The binder, a 65-residue minibinder with two helices, covered a surface formed by loops, strands and helices of the UPF0301 protein O6P33_01355 from Gammaproteobacteria. All structures and outcomes were computed, with effects judged at the modelled interface rather than measured.

Target sequence: MSSAFPSLAGHFLIAMPTMTDPAFAQSVVYLLAHDAEGALGLIINRHMDLTLAEVFAQLQPEDASFDPAHNQEIFNGGPVQAELGFVLHQRGPEFQGTTHFGELALTSSKDALLAIAQGDGPTPSMIALGHAGWGAGQIEDELRANAWLSCPADHKIIFDTPIAERRSAAAALLGVDLDRLSHQVGHS

Starting binder: NSEDDFERELRRALAELERAFRKWMRYYERAARGEVSEEELERRERRYERAYRNVARLTLRRMAQ

The predicted pose of the binder on its target:
Amino acid sequence: MSSAFPSLAGHFLIAMPTMTDPAFAQSVVYLLAHDAEGALGLIINRHMDLTLAEVFAQLQPEDASFDPAHNQEIFNGGPVQAELGFVLHQRGPEFQGTTHFGELALTSSKDALLAIAQGDGPTPSMIALGHAGWGAGQIEDELRANAWLSCPADHKIIFDTPIAERRSAAAALLGVDLDRLSHQVGHS
Amino acid sequence: NSEDDFERELRRALAELERAFRKWMRYYERAARGEVSEEELERRERRYERAYRNVARLTLRRMAQ
């Protein structure tokens, strides 16, 4: 008997059509960490209809140091700690408070944000607020309940794939057609 | 414009986000039971999205300062 559940860090979780939590319905999550104490992930297919340019326009416009060539969308990373903004980026560059998660890194300090705005930022990167969190045993219970499909992530899906295509692209890594699964689940 | 004003604004924005999220959750469950229209559910989702966008603007503005 195995004494440990295998870690899903670096995997996608793909919400099954039966997902009942609207925060996660139709979502794909990238898991940054997974151990006996729980898991940490980011929803990668939800935008906030907000861009970095719009954020910088709210600052003193004559003082804003923003290069429009480096605009990007802001993402809704999940419902936990919605007031915390951060940058998910390729590991390599170090900013104030950079935390490493395998080949990726997460930085919640202004130096990373300003670097992106000025064209000196980490590449690739994704700016988000909030995250997804699971307590001890929770993600394992949800997997047993068939709330999620899981597969090793392809980082191009996080950074290069159009947001509306990310969930179907993640499912395609498993050879799964999500439209067929919704049909098979059946609705009254 | 004081730091106290910003903190009050953020606190109000977070409270609205929580209210909008809870209402969206309730409408989602009701829509699954056929008790509300798709249009009513979409309005609640849009309110949640706007509330979160407002939090994002405040948070990222402070972070950039």

Each mutant was built on the current lead, initially the starting binder, and compared with it.

## Mutant 1: A56K

A56K shifted predicted binding very unfavorably. In the binder's second helix, A56 had rested against target M48 and L129, and the mutant could not be docked reliably. A long, charged lysine probably did not fit this close hydrophobic contact.

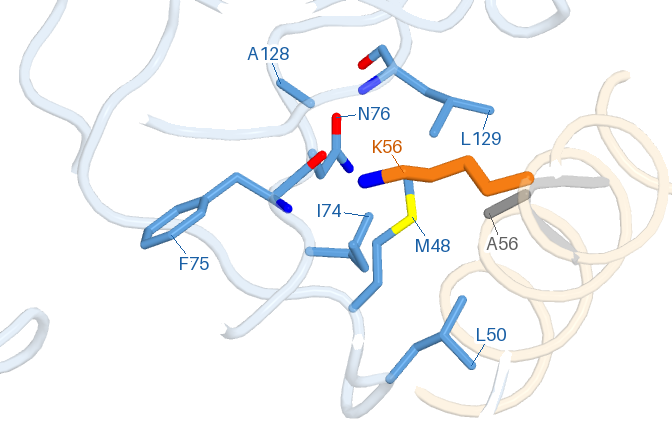
A56K laid onto the earlier design's pose near target M48 and L129, with the old side chain gray, the new one orange and target residues blue. Only one of the repeated predictions is pictured each time, with dashes for its possible hydrogen bonds; only those that persist from model to model count as bonds in the text.

## Mutant 2: Y28E

For Y28E, predicted affinity declined sharply. The tyrosine, in the first helix, had lain against target T20 and P22, whereas glutamate left the binding mode uncertain. A carboxylate was probably a poor substitute for a ring against proline.

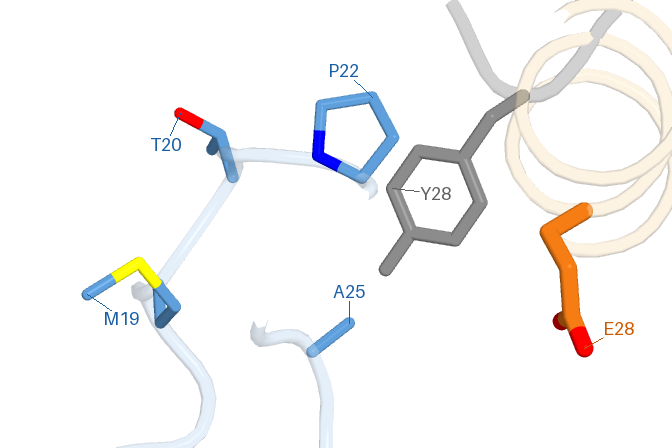
Y28E with target M19, T20, P22 and A25.

## Mutant 3: Y48H

Y48H was predicted to fall far behind the current lead. Binder Y48, in the second helix, had hydrogen-bonded to target N76, and no dependable complex emerged with histidine. Although histidine can form hydrogen bonds, it may have lacked the necessary reach or bulk.

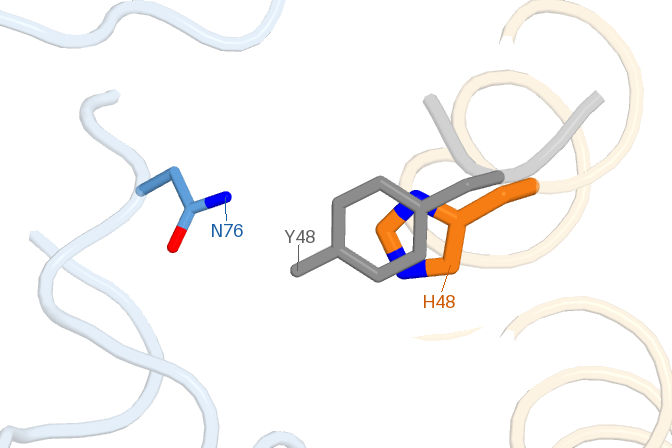
Y48H with target N76.

## Mutant 4: F21L

With F21L, computed affinity stayed about level. The first-helix phenylalanine had contacted target A23, while leucine only grazed A23 and P79. The ring apparently added little here, and the starting binder remained the lead.

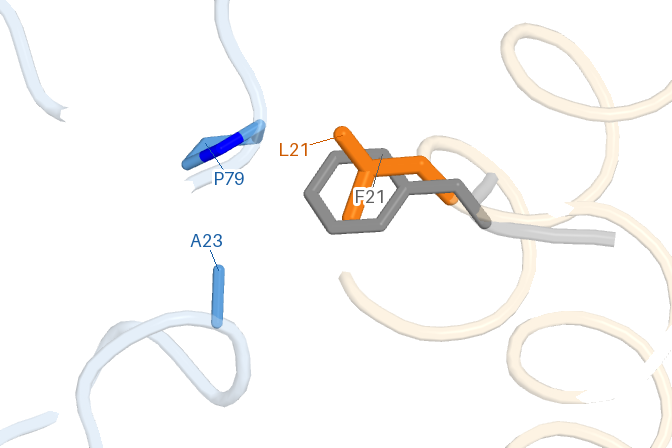
F21L with target A23 and P79.

## Mutant 5: M25R

When M25R was introduced, the modelled complex was much tighter. Arginine retained methionine's contact with target P22 and added a salt bridge to target D21. Its hydrocarbon stem and charged tip seemed well matched to these neighboring loop residues. This mutant became the current lead.

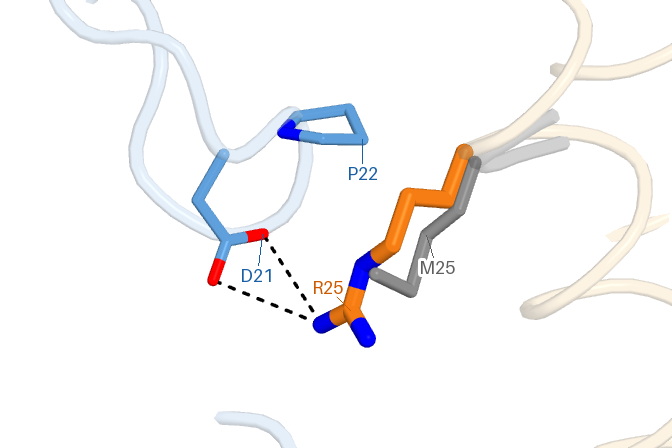
M25R with target D21 and P22.

## Mutant 6: R61K

According to the prediction, R61K bound better than the current lead. Near the end of the second helix, arginine had contacted target Q58 and L59, while lysine kept the positive charge but touched only Q58. The contacts did not explain the gain. The mutation was carried forward.

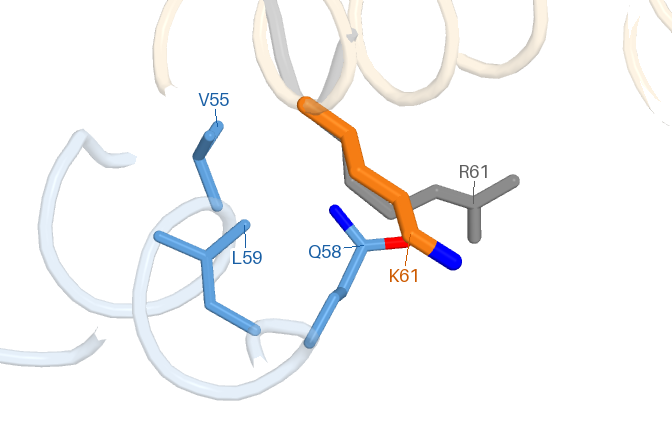
R61K with target V55, Q58 and L59.

## Mutant 7: R53L

R53L shifted computed binding strongly for the worse. In the lead's second helix, R53 lay against target L50, hydrogen-bonded to the target D49 backbone and formed a salt bridge with target E54. Leucine preserved only the L50 contact, and binder R57 and L60 lost contacts with target Q58 and I127, respectively. New contacts elsewhere apparently could not offset these losses.

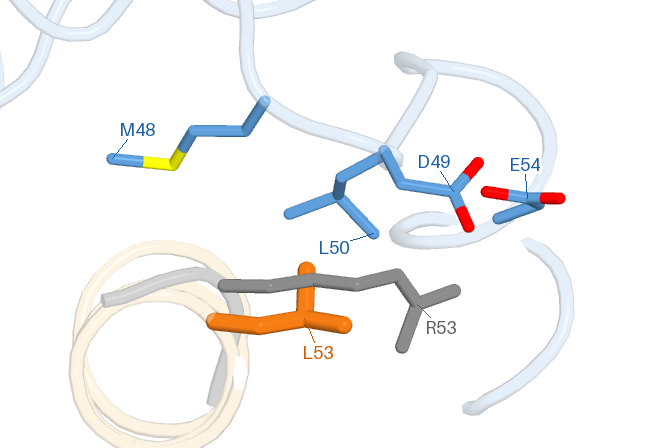
R53L with target M48, D49, L50 and E54.

## Mutant 8: Y52E

For Y52E, predicted affinity declined. This second-helix tyrosine had contacted target M48, N76, A82 and L129 and hydrogen-bonded to the backbone of G78 and L129. Glutamate reached only N76, with which it formed a hydrogen bond. Losing the ring's broad nonpolar contact was the likely cost.

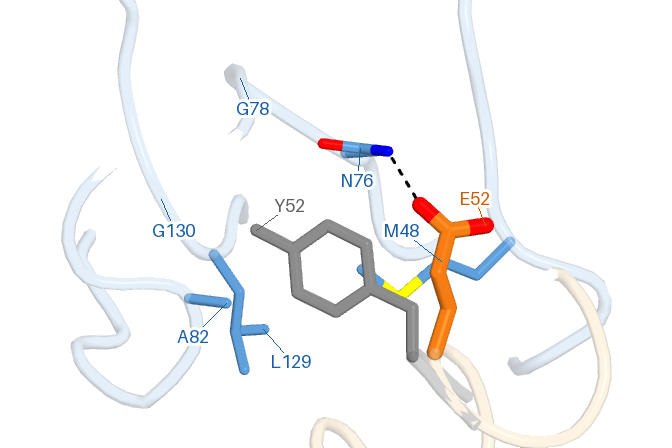
Y52E with target M48, N76, G78, A82, L129 and G130.

## Mutant 9: L17E

L17E came out behind the current lead in the prediction. Both leucine and glutamate made only marginal contact with target A82 from the first helix, so the contacts offered no clear explanation. Glutamate may have been repelled by nearby target E83 or may have disturbed the binder's own packing.

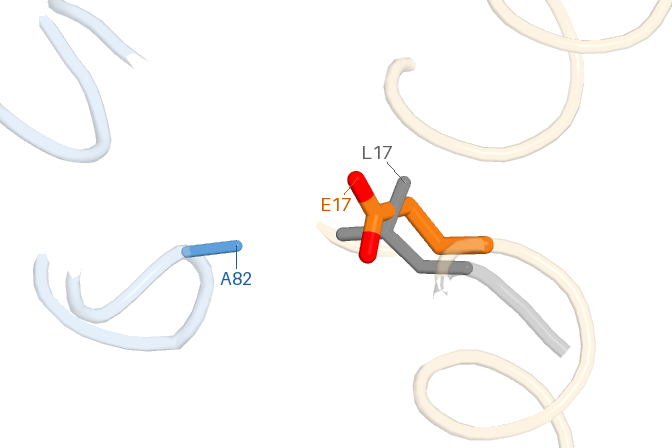
L17E with target A82.

## Mutant 10: R57V/T59V

With R57V/T59V, predicted affinity rose. In the second helix, binder position 57 exchanged a hydrogen bond to target Q58 for nonpolar contact with target L50. Binder V59 kept threonine's contact with target L129 and added E83, while binder K61 gained contact with target L59. Closer hydrophobic packing was a plausible cause, although neither mutation was tested alone. Both entered the current lead.

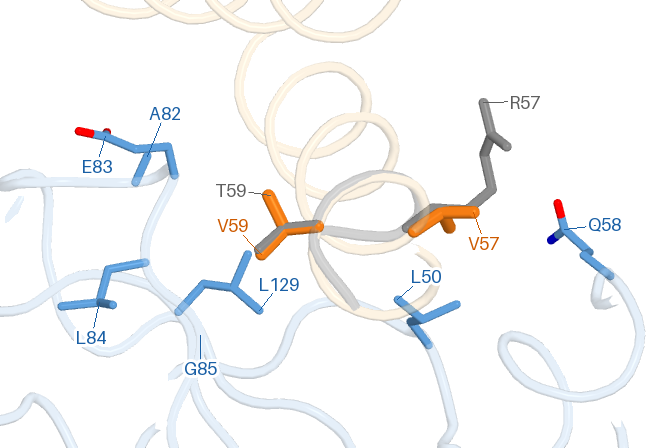
R57V/T59V with target L50, Q58, E83 and L129.

## Mutant 11: Y28F/Y52F

When Y28F/Y52F was introduced, the modelled complex was about as tight as before. Binder F28 still met target T20, P22 and A25, and F52 still met target M48, N76, A82 and L129. The backbone hydrogen bonds from binder position 52 disappeared, as did the bond from binder Y48 to target N76, while L10, L60 and M63 of the binder gained contacts. The rings therefore seemed more important than their hydroxyls, and loss of the N76 bond alone probably did not explain Y48H. The lead was unchanged.

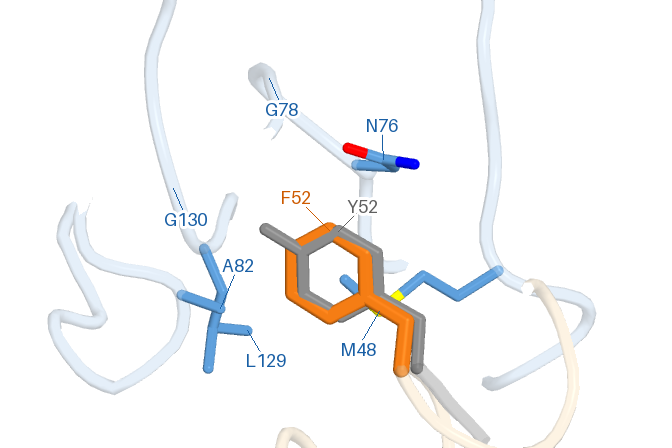
Y52F with target M48, N76, G78, A82, L129 and G130.

## Mutant 12: Y28F/R62H

According to the prediction, Y28F/R62H bound much like the current lead. Binder F28 preserved the tyrosine's contacts, and neither arginine nor histidine at position 62, in the second helix, engaged the target consistently. Binder L10, L60 and M63 again gained contacts without evident benefit, and the pair was not retained.

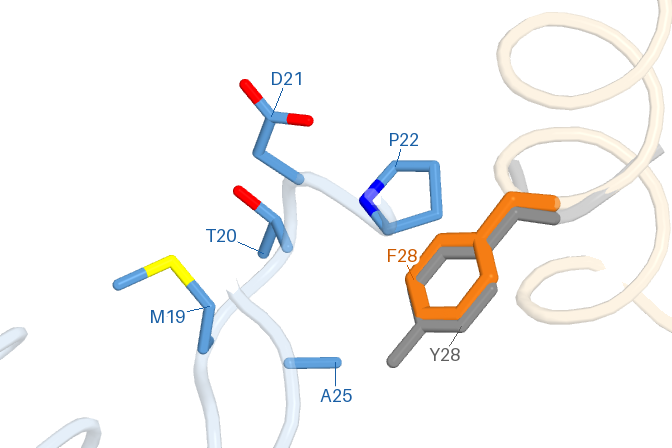
Y28F with target M19, T20, D21, P22 and A25.

## Mutant 13: W24F

W24F left predicted binding about where it was. The smaller ring in the first helix kept its contact with target P22 but lost A23, and binder F21 no longer reached target P79. Those lost contacts appeared dispensable, though the lead kept its tryptophan.

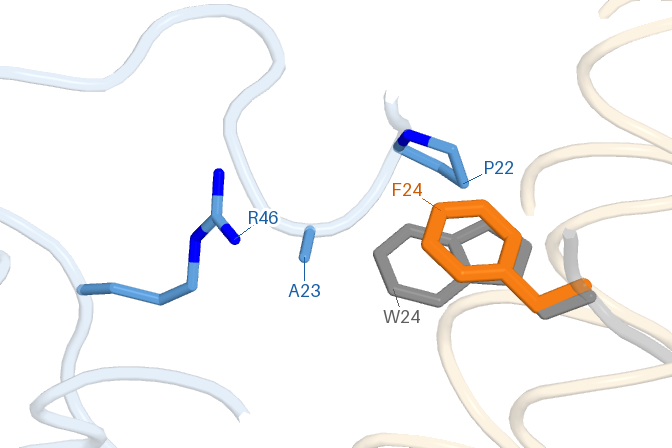
W24F with target P22, A23 and R46.

## Mutant 14: Y28F/R53K

For Y28F/R53K, computed affinity held roughly steady. Binder F28 kept the same partners, while K53 retained the target L50 contact and the hydrogen bond to the D49 backbone. The salt bridge to target E54 was lost, as was the contact between binder W24 and target A23. Set against R53L, this suggested that the backbone bond or positive charge mattered more than that particular salt bridge. Neither mutation was adopted.

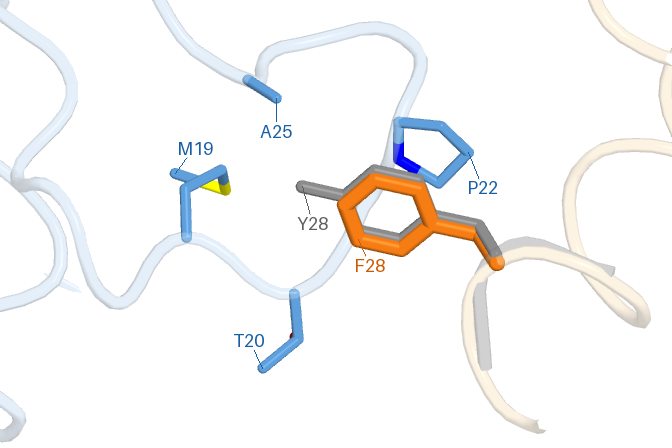
Y28F with target M19, T20, P22 and A25.

## Mutant 15: F21W/Y28M

F21W/Y28M was predicted to trail the current lead. Binder W21 added target P22 to its contacts with A23 and P79, but M28 lost target T20 and A25 and held only P22. Binder W24 also lost target A23. Removing the ring at position 28 may have been responsible, as with Y28E, but the two mutations were not separated.

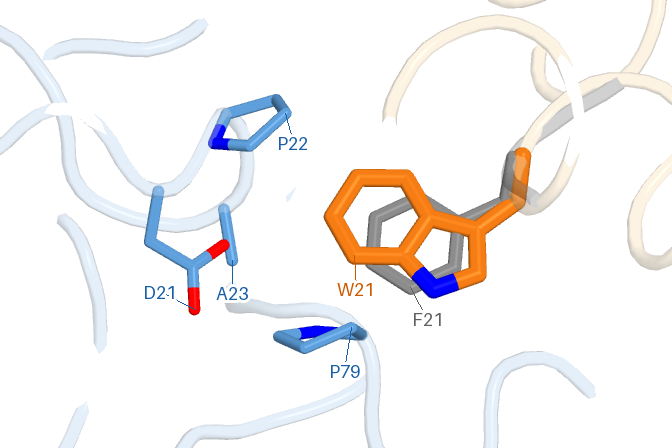
F21W with target D21, P22, A23 and P79.

## Mutant 16: Y28F

With Y28F alone, predicted affinity stayed about level. Phenylalanine covered target T20, P22 and A25 just as tyrosine had, supporting the inference that the hydroxyl was unnecessary. The lead remained as it was.

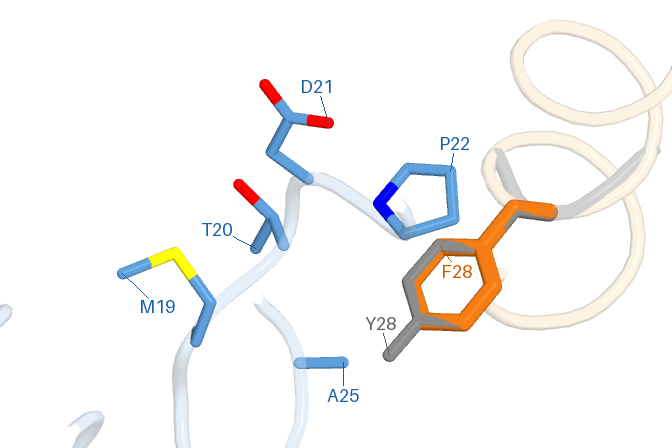
Y28F with target M19, T20, D21, P22 and A25.

## The resulting design

The best design overall was mutant 10, carrying M25R/R57V/T59V/R61K. It was predicted to bind far better than the starting binder, and its interface was modelled with confidence.

Final binder: NSEDDFERELRRALAELERAFRKWRRYYERAARGEVSEEELERRERRYERAYRNVAVLVLKRMAQ

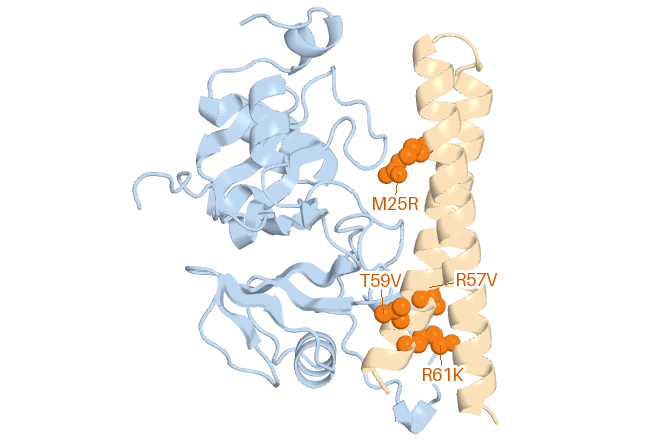
The final complex, with the target pale blue, the binder pale orange and side chains differing from the start as orange spheres.

## What the predictions favored

Along the binder's first helix, the predictions favored arginine at position 25 beside target D21 and an aromatic ring at 28 against target T20, P22 and A25. Leucine was tolerated at binder position 21, and phenylalanine at 24.

Along the second helix, they favored tyrosine at 48 near target N76, with an aromatic ring at 52 and a small alanine at 56 against target M48 and L129. Binder position 53 suited a positively charged hydrogen-bond donor able to reach the target D49 backbone. Valines at 57 and 59 were favored as a pair, and lysine over arginine at 61. Binder L60, M63 and A64 supplied further nonpolar contacts but were never varied.

The substitutions to avoid in the binder, according to the predictions, were glutamate at 17, 28 or 52, lysine at 56, histidine at 48, leucine at 53 and the F21W/Y28M pair.